The target is Cystatin-A3 from Dictyostelium discoideum: MTGGISPHPINATPEIQEITNTVKEQLEKKLGTNYSIFQAISYKKQLVNGMNYFIKVKTDNGYDHIRVYEAFKGTPNLVSVQQHKSLEDDITYF

The starting binder is an antibody Fv: VH: QVQLVQSGAEVKKPGASVKVSCKASGYTSTRGLIHWVRQAPGQGLEWMGRIFLSSGDTKYAPRLQDRVTMTRDTSTSTVYMELSSLRSEDTAVYYCARFFHPFRGADYWGQGTTVTVSS VL: DVVMTQSPLSLPVTLGQPASISCKSSQSLTQYDADANINWFQQRPGQSPRRLIYEVSERGSGVPDRFSGSGSGTDFTLKISRVEAEDVGVYYCMQETYDPETFGQGTRLEIK

Predicted structure:
Amino acid sequence: MTGGISPHPINATPEIQEITNTVKEQLEKKLGTNYSIFQAISYKKQLVNGMNYFIKVKTDNGYDHIRVYEAFKGTPNLVSVQQHKSLEDDITYF
Amino acid sequence: QVQLVQSGAEVKKPGASVKVSCKASGYTSTRGLIHWVRQAPGQGLEWMGRIFLSSGDTKYAPRLQDRVTMTRDTSTSTVYMELSSLRSEDTAVYYCARFFHPFRGADYWGQGTTVTVSS
Amino acid sequence: DVVMTQSPLSLPVTLGQPASISCKSSQSLTQYDADANINWFQQRPGQSPRRLIYEVSERGSGVPDRFSGSGSGTDFTLKISRVEAEDVGVYYCMQETYDPETFGQGTRLEIK
């Protein structure tokens, strides 16, 4: 079932930080970097056949927005990233 | 399906330590986050801390942090909560829980472990 | 620590009537433009707790639609549109916005 992206961000929880941690190495490999700071700040979600999470992440270099997909009974996987975001930038579909 | 099974009831004297186990099992691997919550007789719920199964990273409630230790054994998908220097006010039911948030909204709680501290 | 204050602490309700439980935090749980993360738990007599509501207003798996959550900032509410006998128990709010996670003191719901 596919829905729209949730309209309002929600503060990150330890559970969202768990998802964020799961994809950290995938992102580091994709970007050729290593992070000391990788903290989930807030997120939006979209119900699909599973869940898409759009997570604002504080990193060593500022903020990134990451898209993570978790299939039913699956593992979270990194889908895409928007780099060079600010704390104030809204989380949008990407 | 995730299931949390805790070790059995314990009776301890003041000053002793207790170690409660919580074994996660189920359809999906237990890579996840376990919370520990306790409840003294007739009282409300008190959050004690949490542990990430994958990394072993922990966070404890400040009022307990000098007496509580949480560990995990990834090979058996088991977490442990150890509380030292026991006092009579530590008499409580101790729960492990996994909040299966944010995908399905379901959560899982262990059956509870009664720890009685009496002289 | 963020203190979560519930009211009332005791809530006798006539079957079939609505019930409302308030939970107030000692500081705002809305960070910048992001909604708070408030959970509501139910503990029936002799049972482990279960989560009714997460993310302020989302119902947990298998939770009847007569339960609803709302709120922002410092004020959060759990409502039961029509109380049933199975709803007897103690209800707790819990915030996850700030470390450490903290529970309210509980509200005992009874049928009068």

The heavy chain (HC) meets a target helix carrying P14, E15 and E18 and reaches strand residues M51 and Y53. The light chain (LC) follows the target loop from H8 to T13. Binder residues always carry HC or LC, unprefixed residues are the target's, and numbering is sequential along each chain.

All structures and binding outcomes here are computational estimates, not measurements. Each variant is built on and compared with the incumbent, the best design so far.

## Two glycines

What does HC H101->G / LC D35->G do? It is predicted to weaken binding. LC D35 originally rests against H8 and forms backbone hydrogen bonds with P9 and N11, while HC H101 has no steady partner. The variant cannot be placed reliably on the target. Glycine may loosen either loop, but the two swaps cannot be judged separately.

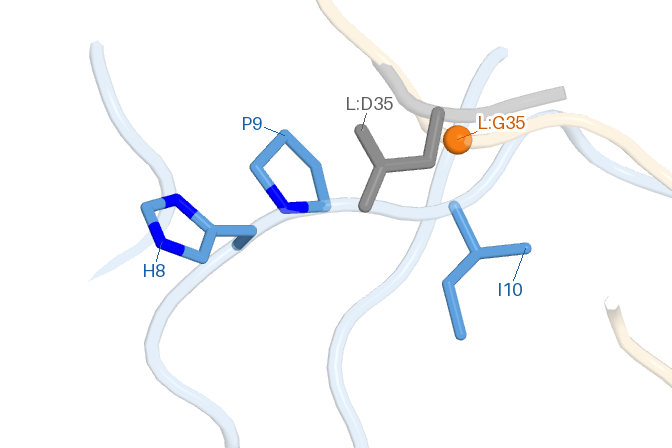
LC D35->G beside H8, P9 and I10, with the old side chain gray, the new residue orange and the target blue. In every panel, a dashed line is a polar contact in that particular model; a bond that most other predictions lack is treated as absent in the text.

## A methyl in CDR-H1

Does HC G32->A matter? Predicted binding stays about level, so the starting design remains the incumbent. The glycine's backbone hydrogen bond to E18 disappears and alanine finds no lasting contact. HC R50 and HC F52 settle against P14, which may compensate.

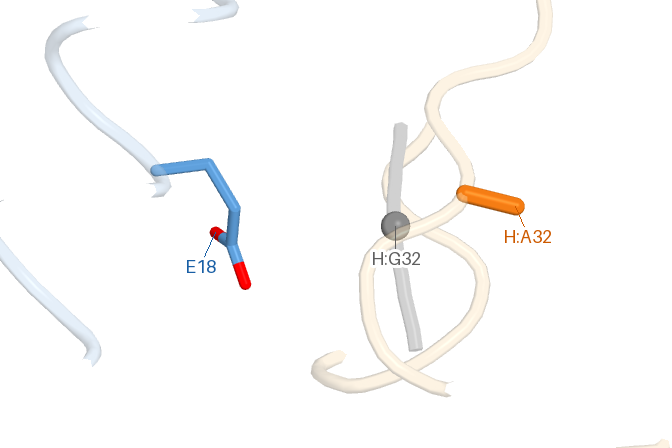
HC G32->A near E18.

## Across CDR-L1 and CDR-L3

How does LC Q31->R / LC T97->D / LC E101->Y fare? It is predicted to bind far better and becomes the incumbent. Where threonine only grazes N11, LC D97 hydrogen-bonds to it, and a carboxylate is a good partner for an asparagine amide. LC R31 lies against N11 as the glutamine does, and LC Y101, like the glutamate, just brushes P14. Elsewhere, HC S54 gains a hydrogen bond to E18. No single swap can take the credit.

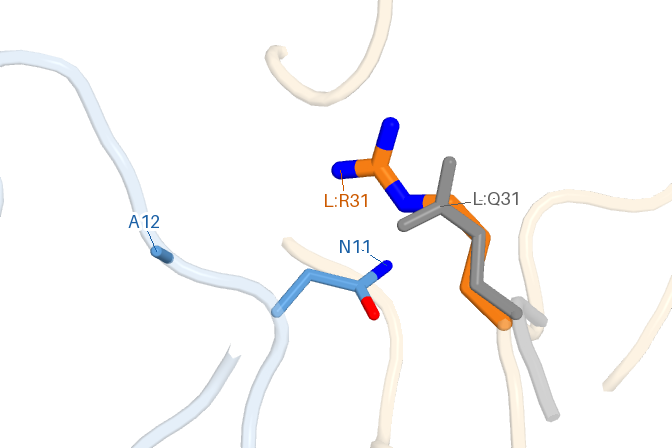
LC Q31->R beside N11 and A12.

## Serine and leucine

What about HC H101->S / LC N37->L? This pair is predicted to bind worse. HC S101 trades the histidine's faint contact with Y53 for a hydrogen bond to E15. LC L37 touches N11 and T13, but its hydrocarbon side chain cannot reproduce the asparagine's hydrogen bond to the N11 backbone. That may be part of the cost, along with a lost bond between LC E55 and Y43.

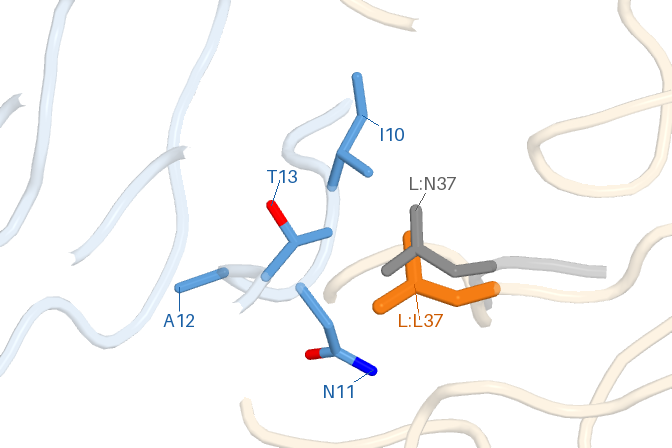
LC N37->L alongside I10, N11, A12 and T13.

## Glycine with a reversion

What follows from HC H101->G / LC D97->T? Binding is predicted to weaken sharply. LC T97 gives up the aspartate's hydrogen bond to N11, and LC L29 loses its own bond to that residue. HC G101 loses only a marginal contact with Y53, so any larger role for the histidine may lie in shaping CDR-H3.

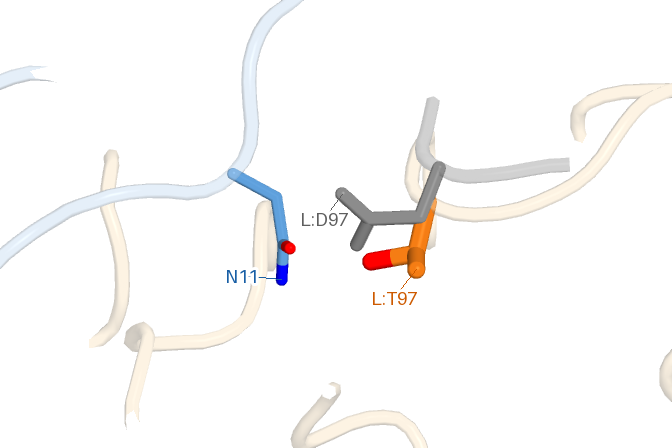
LC D97->T next to N11.

## Larger side chains

Where does HC S54->Y / LC N37->R lead? To much weaker predicted binding. HC Y54 drops the serine's hydrogen bond to E18, and HC G32 lets go of E18 too. LC R37 touches I10, N11 and T13 and bonds to Y43, but the asparagine's bond to the N11 backbone is gone, as is the one from LC E55 to Y43. Short polar side chains seem to fit one or both positions better.

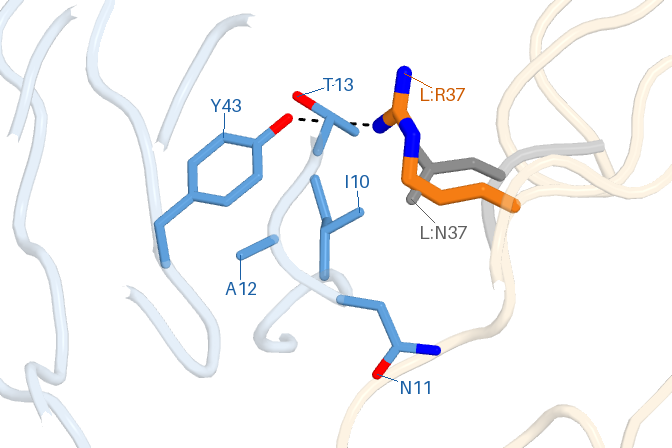
LC N37->R with I10, N11, A12, T13 and Y43.

## A charge flip with a reversion

And HC R104->D / LC D97->T? Predicted binding is essentially unchanged, and the incumbent stays. Neither residue at HC 104 holds a steady target contact. LC T97 again loses the bond to N11, while LC Y32 and LC D33 gain hydrogen bonds to Q39 and S42, respectively. Tolerating the reversion here points to HC H101->G in the earlier sharp drop, though compensation could be hiding a cost.

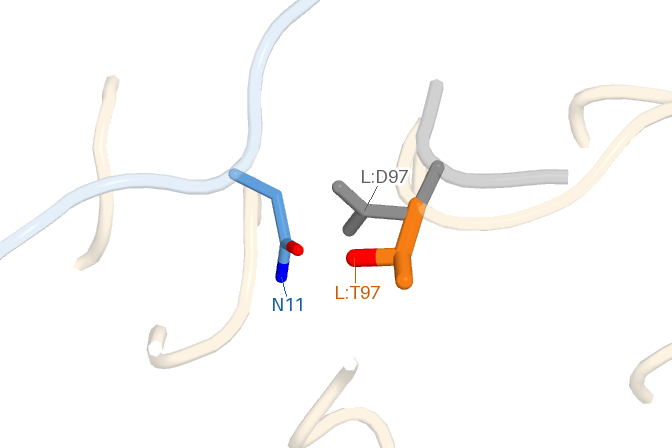
LC D97->T and the target's N11.

## Position 32 in each chain

Does HC G32->H / LC Y32->M shift anything? The variant is predicted to bind about as well and is not kept. LC M32 leans on L87 just as the tyrosine does, suggesting that this contact needs no aromatic ring. HC H32, like alanine earlier, forfeits the backbone bond to E18.

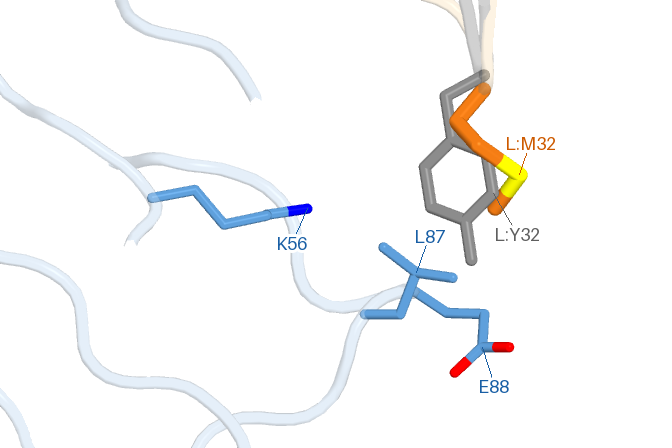
LC Y32->M near K56, L87 and E88.

## Lysine in, arginine out

What happens with HC L33->K / LC R31->L? It is predicted to bind far worse. HC L33 sits against E15, but the lysine makes no stable contact despite their opposite charges. Neighboring HC R31 and HC G32 also lose contacts with E18. Since LC L31 still touches N11, the contacts cast more suspicion on the lysine, without isolating it.

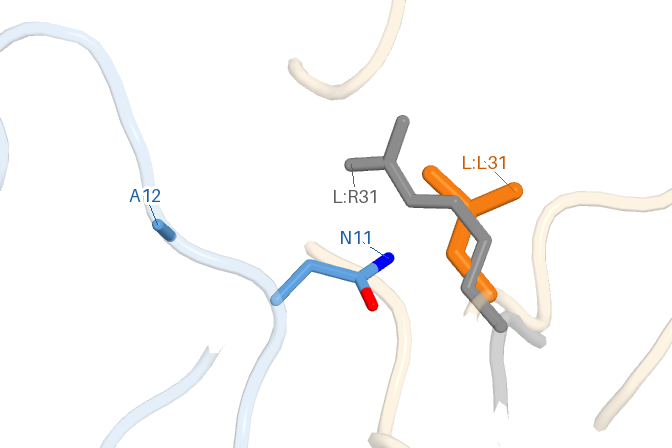
LC R31->L beside N11 and A12.

## Isoleucine in CDR-L1

What does LC D35->I do alone? It is predicted to strengthen binding and is carried forward. The backbone hydrogen bonds with P9 and N11 survive, and the new side chain nestles against H8 and I10. A branched hydrophobic residue probably covers this patch better than aspartate, which is costly to strip of water.

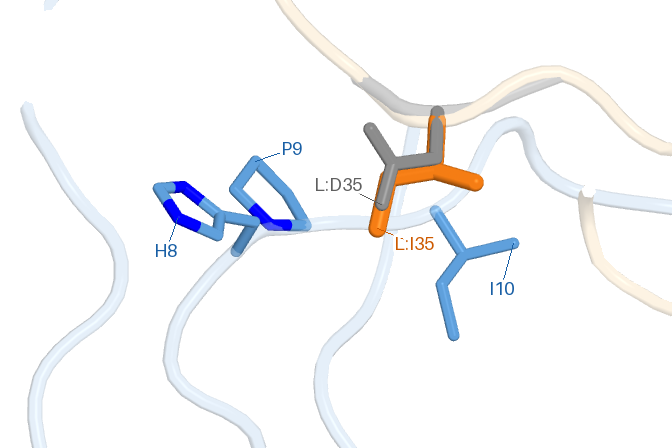
LC D35->I with H8, P9 and I10.

## The tip of CDR-H3

How about HC P102->L / HC F103->I? The pair is predicted to bind slightly better, making it the new incumbent. Proline only skims M51 and Y53, whereas HC L102 fits against I16, Y43 and Y53, a largely nonpolar surface suited to leucine. HC I103 surrenders the phenylalanine's packing with M51 and F72 and makes only glancing contact with L47 and M51. That trade may explain the small gain.

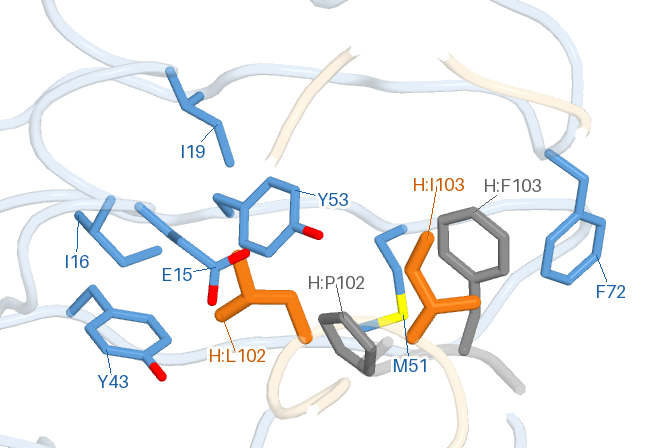
HC P102->L / HC F103->I among target residues including I16, Y43, M51, Y53 and F72.

## Two basic residues

What comes of HC A106->K / LC E96->R? The swaps are predicted to weaken binding. LC R96 reaches T13 and forms a salt bridge with E15, where the glutamate has no steady contact, and HC 106 stays unengaged. However, HC R31, HC R50 and HC F52 lose contacts with I19, P14 and E15, respectively. The bridge may come at the expense of the heavy chain's fit on the helix.

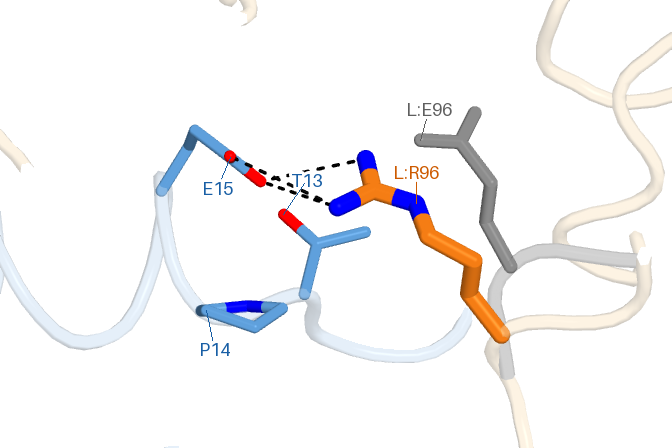
LC E96->R near T13, P14 and E15.

## An isomer at HC 103

Does HC I103->L make a difference? Predicted binding hardly moves, so isoleucine stays. Leucine exchanges light contact with L47 and M51 for packing against F72. Contacts with E15 and E18 reshuffle elsewhere, with gains and losses that may cancel.

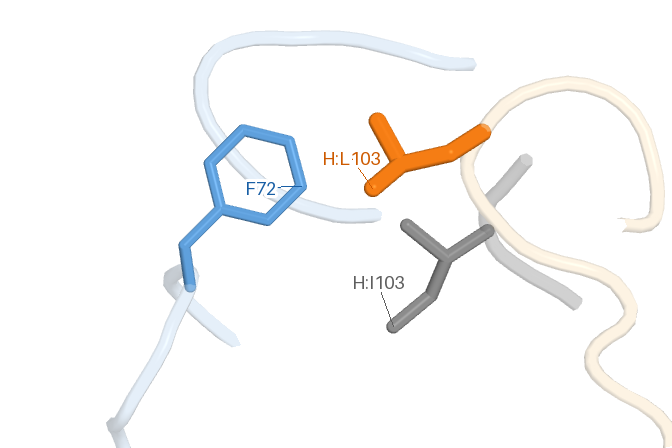
HC I103->L beside F72, with the old binder laid onto the new pose.

## Across CDR-H3 and CDR-L1

How does HC F99->N / LC D33->F / LC I35->Q compare? It is predicted to bind worse. HC 99 remains at the fringe of E15, and LC 33 at the fringe of P9, now also brushing E88. LC Q35 keeps the backbone bonds but loses the isoleucine's contacts with H8 and I10. Given the earlier single swap there, that loss is a plausible cause.

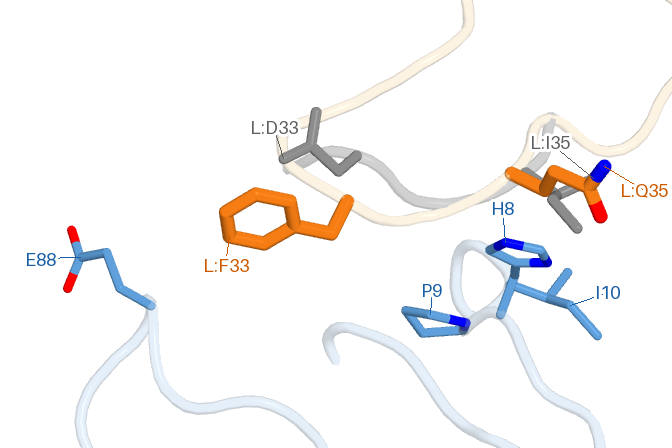
LC D33->F / LC I35->Q with H8, P9, I10 and E88.

## A ring at HC 102

What does HC L102->Y bring? Predicted binding is much the same, and leucine is retained. Tyrosine rests on M51 instead of I16, Y43 and Y53. HC I103 gains contact with K45 and L47, while HC S54 loses its bond to E18. The loop tip appears to have more than one workable fit.

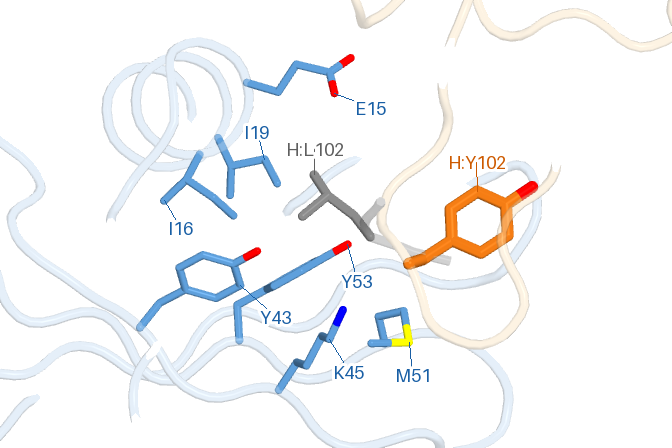
HC L102->Y among target residues including I16, Y43, K45, M51 and Y53.

## What the target wants

The best design overall is: VH: QVQLVQSGAEVKKPGASVKVSCKASGYTSTRGLIHWVRQAPGQGLEWMGRIFLSSGDTKYAPRLQDRVTMTRDTSTSTVYMELSSLRSEDTAVYYCARFFHLIRGADYWGQGTTVTVSS VL: DVVMTQSPLSLPVTLGQPASISCKSSQSLTRYDAIANINWFQQRPGQSPRRLIYEVSERGSGVPDRFSGSGSGTDFTLKISRVEAEDVGVYYCMQEDYDPYTFGQGTRLEIK

It carries HC P102->L / HC F103->I / LC Q31->R / LC D35->I / LC T97->D / LC E101->Y. Its interface is modelled with confidence, and it is predicted to bind far better than the start.

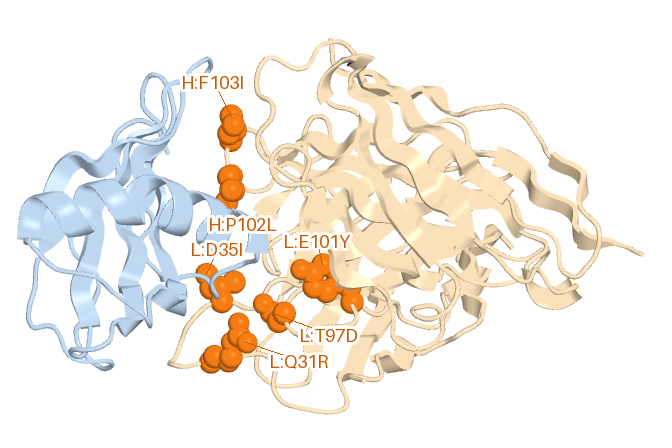
The whole final complex, with the target pale blue, the binder pale orange and side chains that differ from the start as orange spheres.

Along the target loop, the predictions favor a hydrophobic side chain at LC 35 that covers H8 and I10 while its backbone pairs with P9 and N11. They also favor short polar partners for N11, at LC N37 and LC D97, although the aspartate's benefit is never separated from LC R31 and LC Y101.

On the helix, the favored arrangement has HC L33 and HC F52 supplying nonpolar packing and HC S54 hydrogen-bonding to E18. In CDR-H3 it keeps HC H101, which bonds to E15 and K45 in the final model, next to a sizable hydrophobic or aromatic residue at HC 102. HC 103 accepts either isoleucine or leucine.

The predictions discourage replacing HC H101, putting larger residues at HC 54 or LC 37, and introducing positive charge at HC 33 or LC 96. Each of these warnings comes from combined swaps, so the blame on any one position is an inference.